Engineer: The target is an HTH asnC-type domain-containing protein from the Bacteroidota/Chlorobiota group.

Target sequence: MENINIQLDKIDLQILSFLKRDGRMSFTDISNEMKASVGMIRNRYQKMVDNNILHIIGWADPIKIGIDAYARVNLKVFPPEKINRVLDQLVALPEVSFVALTSGSYNIEINLMCSNNKQFLSTMMEKIHTIEGVSDSNTTMYLEVKKWASRNF

Starting binder: SLEKKEVFEINLGGVKVIIFEVYELKDGKWKPKELKVIISQDGKEDIIALNDKGEVVERKEDKLKDSPNVRQAKEFSDDATDIYLKSKQ

Predicted structure:
Amino acid sequence: MENINIQLDKIDLQILSFLKRDGRMSFTDISNEMKASVGMIRNRYQKMVDNNILHIIGWADPIKIGIDAYARVNLKVFPPEKINRVLDQLVALPEVSFVALTSGSYNIEINLMCSNNKQFLSTMMEKIHTIEGVSDSNTTMYLEVKKWASRNF
Amino acid sequence: SLEKKEVFEINLGGVKVIIFEVYELKDGKWKPKELKVIISQDGKEDIIALNDKGEVVERKEDKLKDSPNVRQAKEFSDDATDIYLKSKQ
């Protein structure tokens, strides 16, 4: 019986829709919009947070806060037994903002956010390519970002 | 001794920077042994390669068409060689 007790209903989804537009919207304001009790809203919110369904975070535009080197990097890992250890090490790097196991000719995709190109190269050459099991990488530098994923649902 | 070869490719629109590294296993740690950096634009190449002692063993300079991407690629190449040479100190 996996995840049956975490099913979201129509009320949960409506709460999510409000919080997707404004993560600081008060339970009182949501209650007024939905014509539901504040207690119900709070309980549904807490359920979603406790089950790692909802995350409320602050997001800042990386370019405007000094992240001048932003890239997508595909990594090959060999032998395959090293993949989980490589994933763990990549997740621990503060410059790495995204880590995913991928299908295809590469095994792992990451996003790197660095202050500048020299920090990016230093991270790749000194921290990532030195991980036991990482063999090849392919980097695409983001030259200009027109739309950030965090602004879509 | 055991060696590993790694290829690190950076794509800058129509310009590529390809960094080849060789590492040698010494005393349980991978140490940099060789570096080669290629900047590629439309079939033309700038190349620099450094041996284990940090000495230039290959250099090729085609006439790349100047652009912001080529300038950034040249900065990547300079930075990669600086990082490698620092690792030999």

Analyst: All structures and binding effects here are model predictions, not experimental findings.

Engineer: What happens with F8T and E9F, in the binder's first strand?

Analyst: Binder F8 rests against target F120, L121, M124 and H129, while E9 pairs with the backbone of target S137 and T139 and hydrogen-bonds to N138. The variant ranks about level, so the parent sequence stays. T8 only grazes the target, and F9 keeps just the T139 pairing. The contacts don't explain why these losses cost so little.

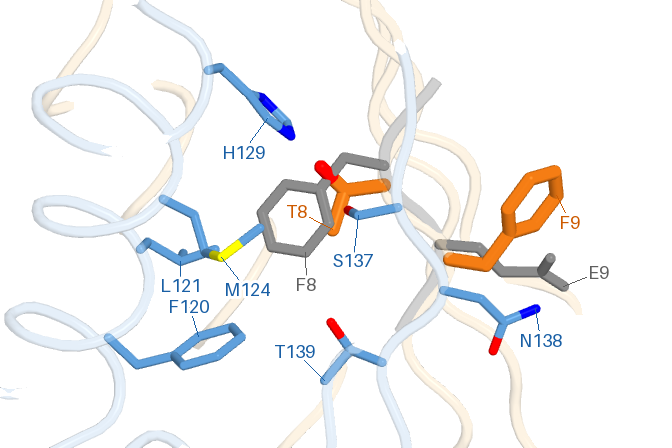
F8T and E9F, old side chains gray and new ones orange, with target F120, L121, M124, H129 and S137 to T139 in blue. Only one of the repeated predictions is pictured each time, with dashes for its possible hydrogen bonds; the text goes by what most predictions agree on, which may be fewer bonds.

Engineer: And N69E with F76L, in the binder's helix?

Analyst: N69 brushes target L143, and F76 lies against N117, F120, L121 and M141. The pair is predicted to be tolerated, without gain, and is not kept. L76 still reaches target N117 and L121, so leucine may fill enough of this largely hydrophobic patch.

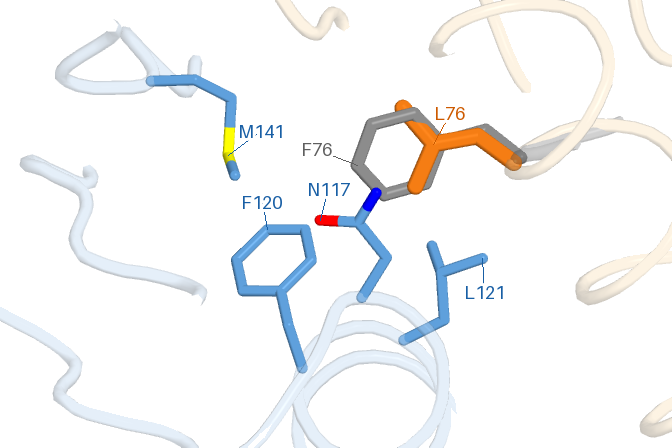
F76L with target N117, F120, L121 and M141.

Engineer: What about N11S in the first strand and E21D in the second?

Analyst: Binder N11 hydrogen-bonds to target N138, T139 and M141, and E21 touches target M125. The ranking hardly moves, and the parent sequence stands. S11 retains only backbone pairing with T139, and the shorter D21 scarcely reaches M125, suggesting the lost contacts are dispensable.

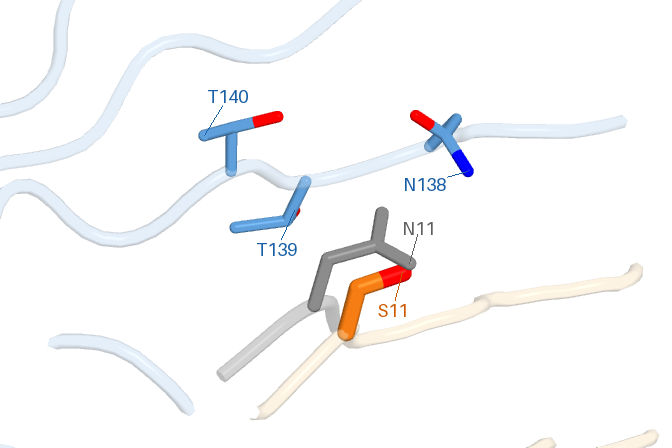
N11S beside target N138, T139 and T140.

Engineer: How does K4I fare with L35A?

Analyst: Binder K4, in the first strand, hydrogen-bonds to the backbone of target H129; L35, in the third, skims target M125. This variant comes out even in the prediction and is set aside. Neither new residue holds a steady contact, so both original contacts probably contribute little.

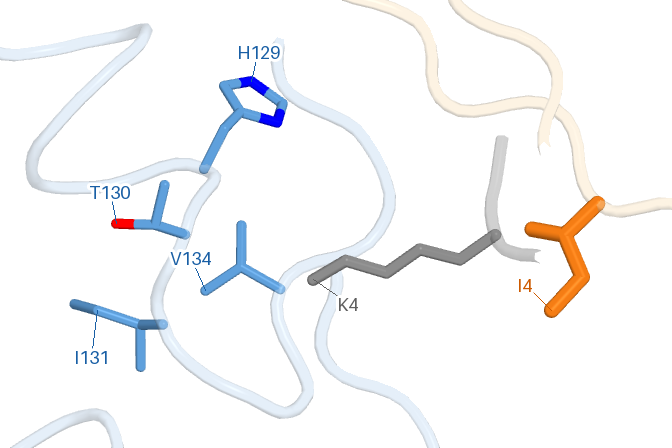
K4I near target H129, T130, I131 and V134.

Engineer: Suppose the binder takes L35P and, in its helix, Y84N.

Analyst: L35 has only its faint touch on target M125, and Y84 has no lasting contact. The model rates binding about equally likely, so neither is kept. P35 sits off the target and N84 grazes M125. Proline often disrupts strands, and the contacts leave its tolerance here unexplained.

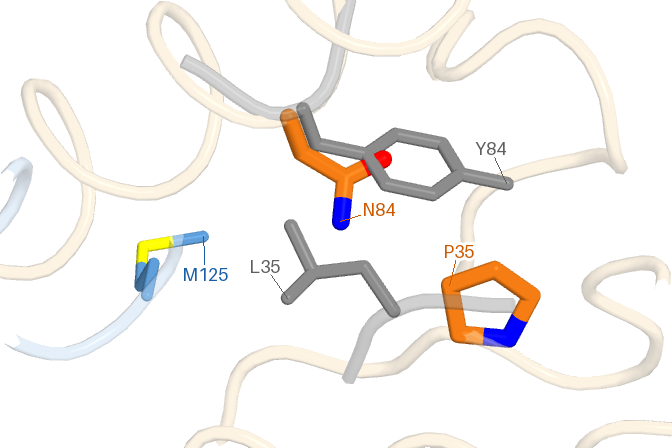
Y84N and L35P with target M125.

Engineer: And L35H alone?

Analyst: Replacing that same leucine at the fringe of target M125 is predicted to be neutral, leaving the parent sequence unchanged. H35 makes no stable contact. Together with the alanine and proline variants, this suggests a peripheral position.

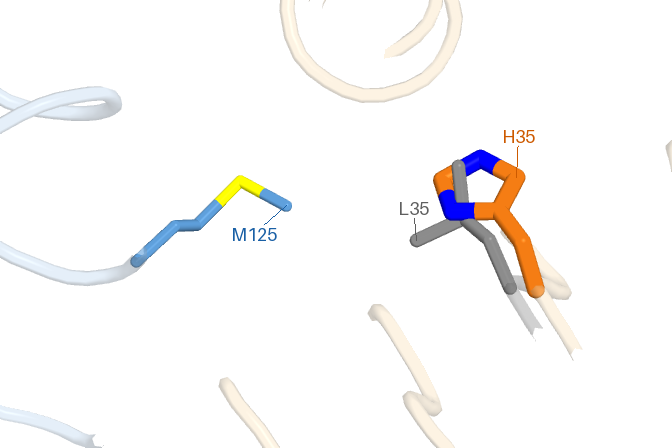
L35H near target M125.

Engineer: What does A80W do in the binder's helix?

Analyst: A80 sits against target M125. The change is predicted to be severely damaging and is dropped. The model cannot place the binder with confidence, so there are no new contacts to read. Tryptophan is probably too bulky for the space between the binder and target helices.

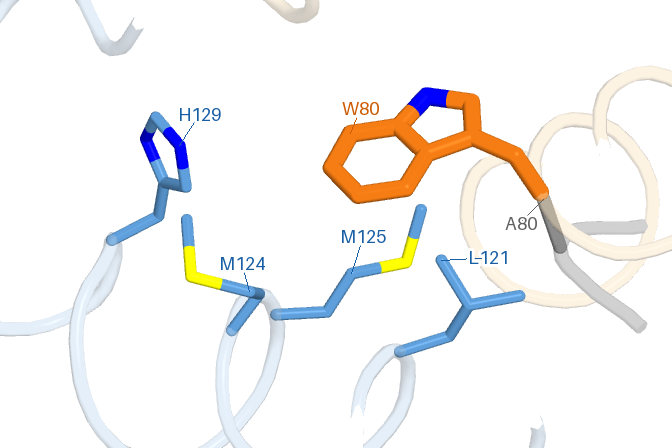
A80W with target L121, M124, M125 and H129.

Engineer: How about E9L?

Analyst: Binder E9 pairs with target S137 and T139 and hydrogen-bonds to N138. The variant ranks alongside the parent sequence, which stays. L9 preserves the pairing and leans on N138 instead. Backbone hydrogen bonds need no particular side chain, which may explain the tolerance.

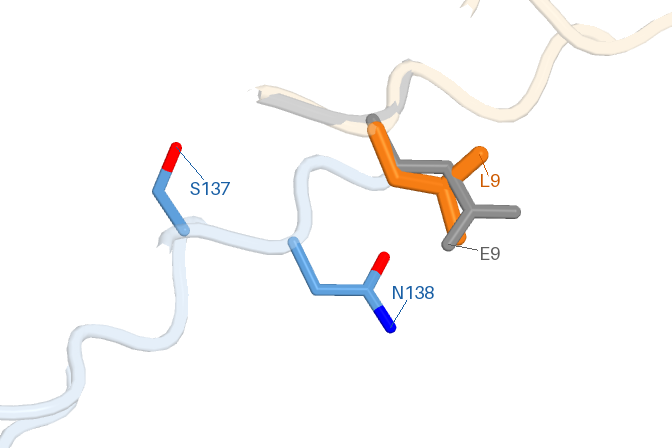
E9L beside target S137 and N138.

Engineer: What if E9T comes with N11D?

Analyst: Both original binder residues hydrogen-bond to target N138 and pair with the backbone around it. This variant comes out far ahead in the prediction and becomes the parent sequence. T9 pairs with target S137 and T139, and D11 with T139, while the N138 bonds and several M141 contacts disappear. Threonine's preference for strands may help, but the contacts don't explain the gain, and neither change is isolated.

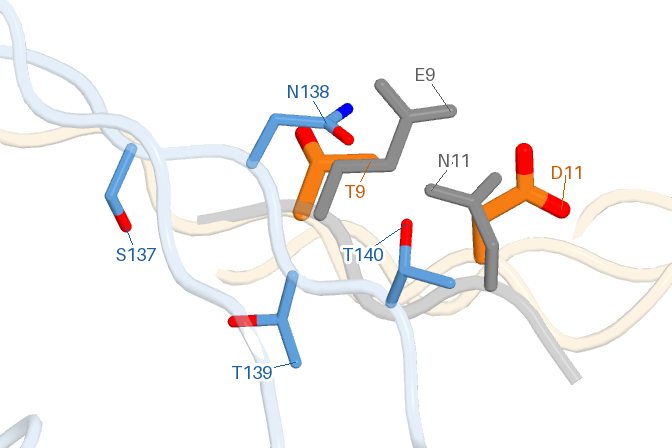
N11D and E9T along target S137, N138, T139 and T140.

Engineer: From there, what about K4M and F8W?

Analyst: Binder K4 now only brushes the target loop from H129 to E132, while F8 nestles among target F120, L121, M124, M125 and H129. The variant is far less likely to bind, by the model, and is discarded. No reliable bound arrangement emerges. Crowding by tryptophan is plausible, since a variant with threonine there is tolerated, but K4M could contribute.

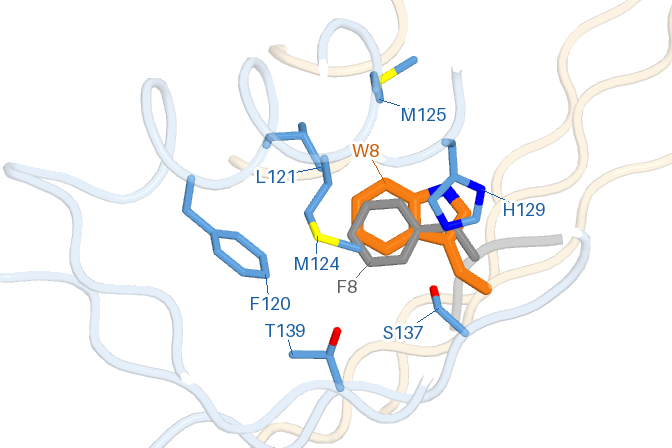
F8W among target F120, L121, M124, M125 and H129.

Engineer: And W30N, in the binder's third strand, with F76V?

Analyst: W30 hydrogen-bonds to target E132, and F76 covers target N117, F120 and L121. The pair is expected to hurt, so the parent sequence holds. N30 loses the E132 bond, V76 keeps only L121, and binder A80 loses its contact with target M125. Thinner packing on the target helix may be responsible, though either change could matter.

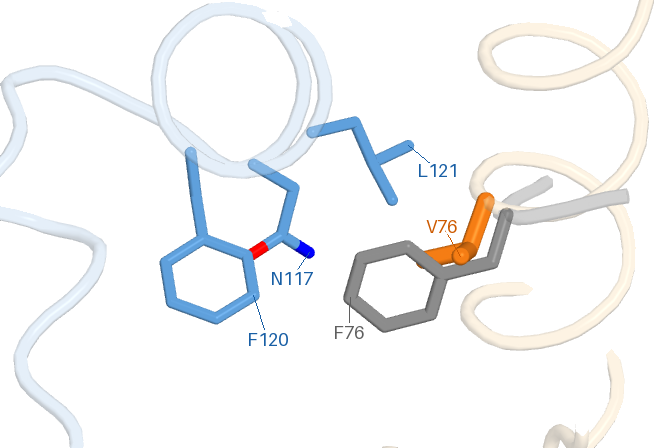
F76V with target N117, F120 and L121.

Engineer: How do W30K and A80L compare with the parent sequence?

Analyst: Binder W30 bonds to target E132, and A80 meets target M125. The variant ranks about the same and is not adopted. K30 hydrogen-bonds to the M125 backbone, and L80 touches target L121 and M125, while binder I83 loses target S122 and E126. Gains may offset losses, and position 80 apparently has room for leucine.

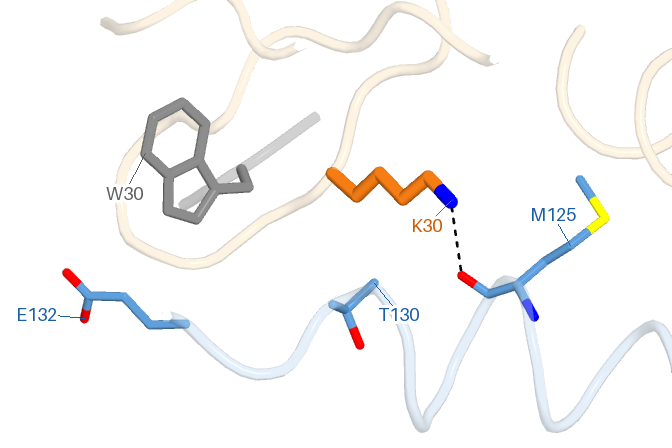
W30K near target M125, T130 and E132.

Engineer: What about V7K, in the first strand?

Analyst: Binder V7 pairs with the backbone of target S135 and S137. The change is predicted to be advantageous and joins the parent sequence. K7 keeps that pairing and lies against target D136, while binder E6 regains packing on target H129. Lysine's positive charge may suit the acidic D136, although no salt bridge is modelled.

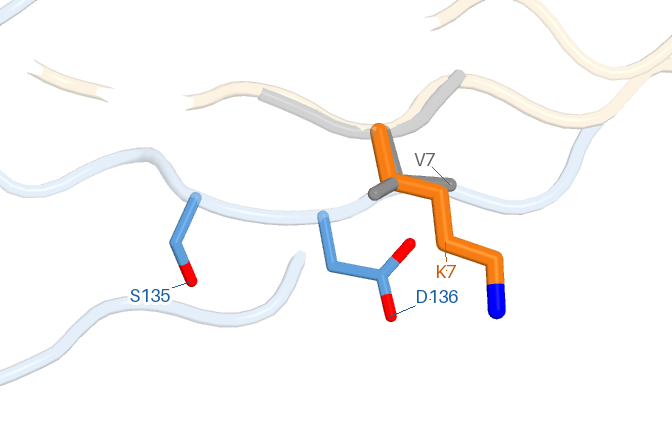
V7K beside target S135 and D136.

Engineer: What happens with F8G and, in the helix, D79N?

Analyst: Binder F8 contacts target F120, L121, M124, M125 and H129, and D79 rests on target K118. The prediction is essentially unchanged, so neither is carried forward. G8 only skims target H129 and S137, N79 stays on K118, and binder F76 picks up target M141. The ring at position 8 seems dispensable despite its extensive packing.

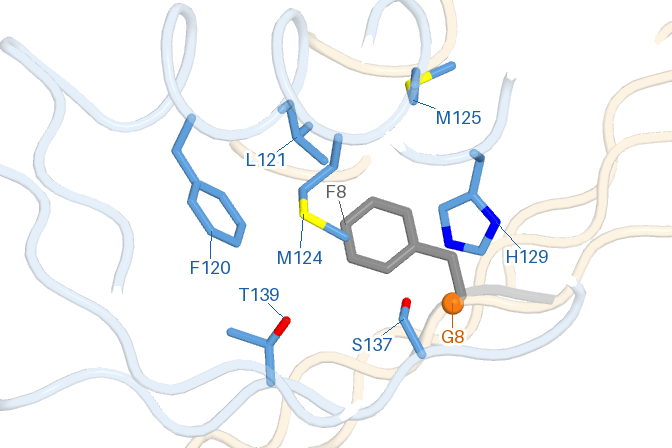
F8G with target F120, L121, M124, M125 and H129.

Engineer: And F8G with E6T?

Analyst: F8 has those same contacts, and binder E6, in the same strand, touches target H129 and S135 and hydrogen-bonds to H129. This variant ranks higher and becomes the parent sequence. T6 still touches both, and G8 makes only glancing contact. Binder K4 gains a hydrogen bond to the backbone of target V134, and binder E21 now meets target M125 and bonds to H129. Smaller side chains may let the sheet settle differently. The previous variant hints that E6T matters, but it never appears alone.

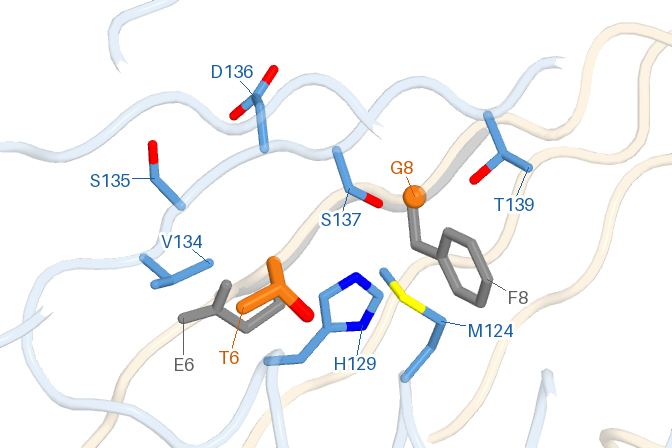
F8G and E6T with target M124, H129, V134 to S137 and T139.

Engineer: Which design is best overall?

Analyst: This latest one, carrying E6T, V7K, F8G, E9T and N11D. It ranks far above the start, with a confidently predicted interface.

Final binder: SLEKKTKGTIDLGGVKVIIFEVYELKDGKWKPKELKVIISQDGKEDIIALNDKGEVVERKEDKLKDSPNVRQAKEFSDDATDIYLKSKQ

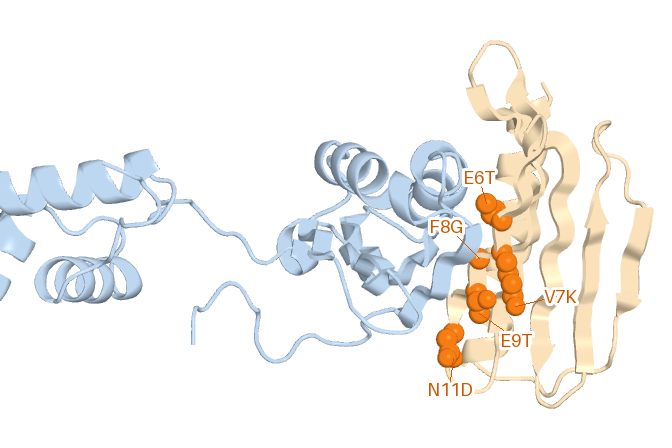
The final complex, target pale blue and binder pale orange, with side chains that differ from the start as orange spheres.

Engineer: So what does this target want from a binder?

Analyst: The predictions favor a strand whose positions 7, 9 and 11 pair with the backbone of target S135, S137 and T139. They prefer lysine to valine at 7, threonine at 9 together with aspartate at 11, and threonine at 6 together with glycine at 8. Nearby, binder K4, E21 and W30 offer hydrogen bonds to the target loop from H129 to V134, though each is replaced in a tolerated variant.

They also favor hydrophobic packing on the target helix: phenylalanine, or perhaps leucine, at binder 76 against target L121, alanine or leucine at 80 against M125, and binder I83 across both. What they disfavor is tryptophan at 80, K4M with F8W, and W30N with F76V. Fit appears to matter more than bulk or the sheer abundance of contacts.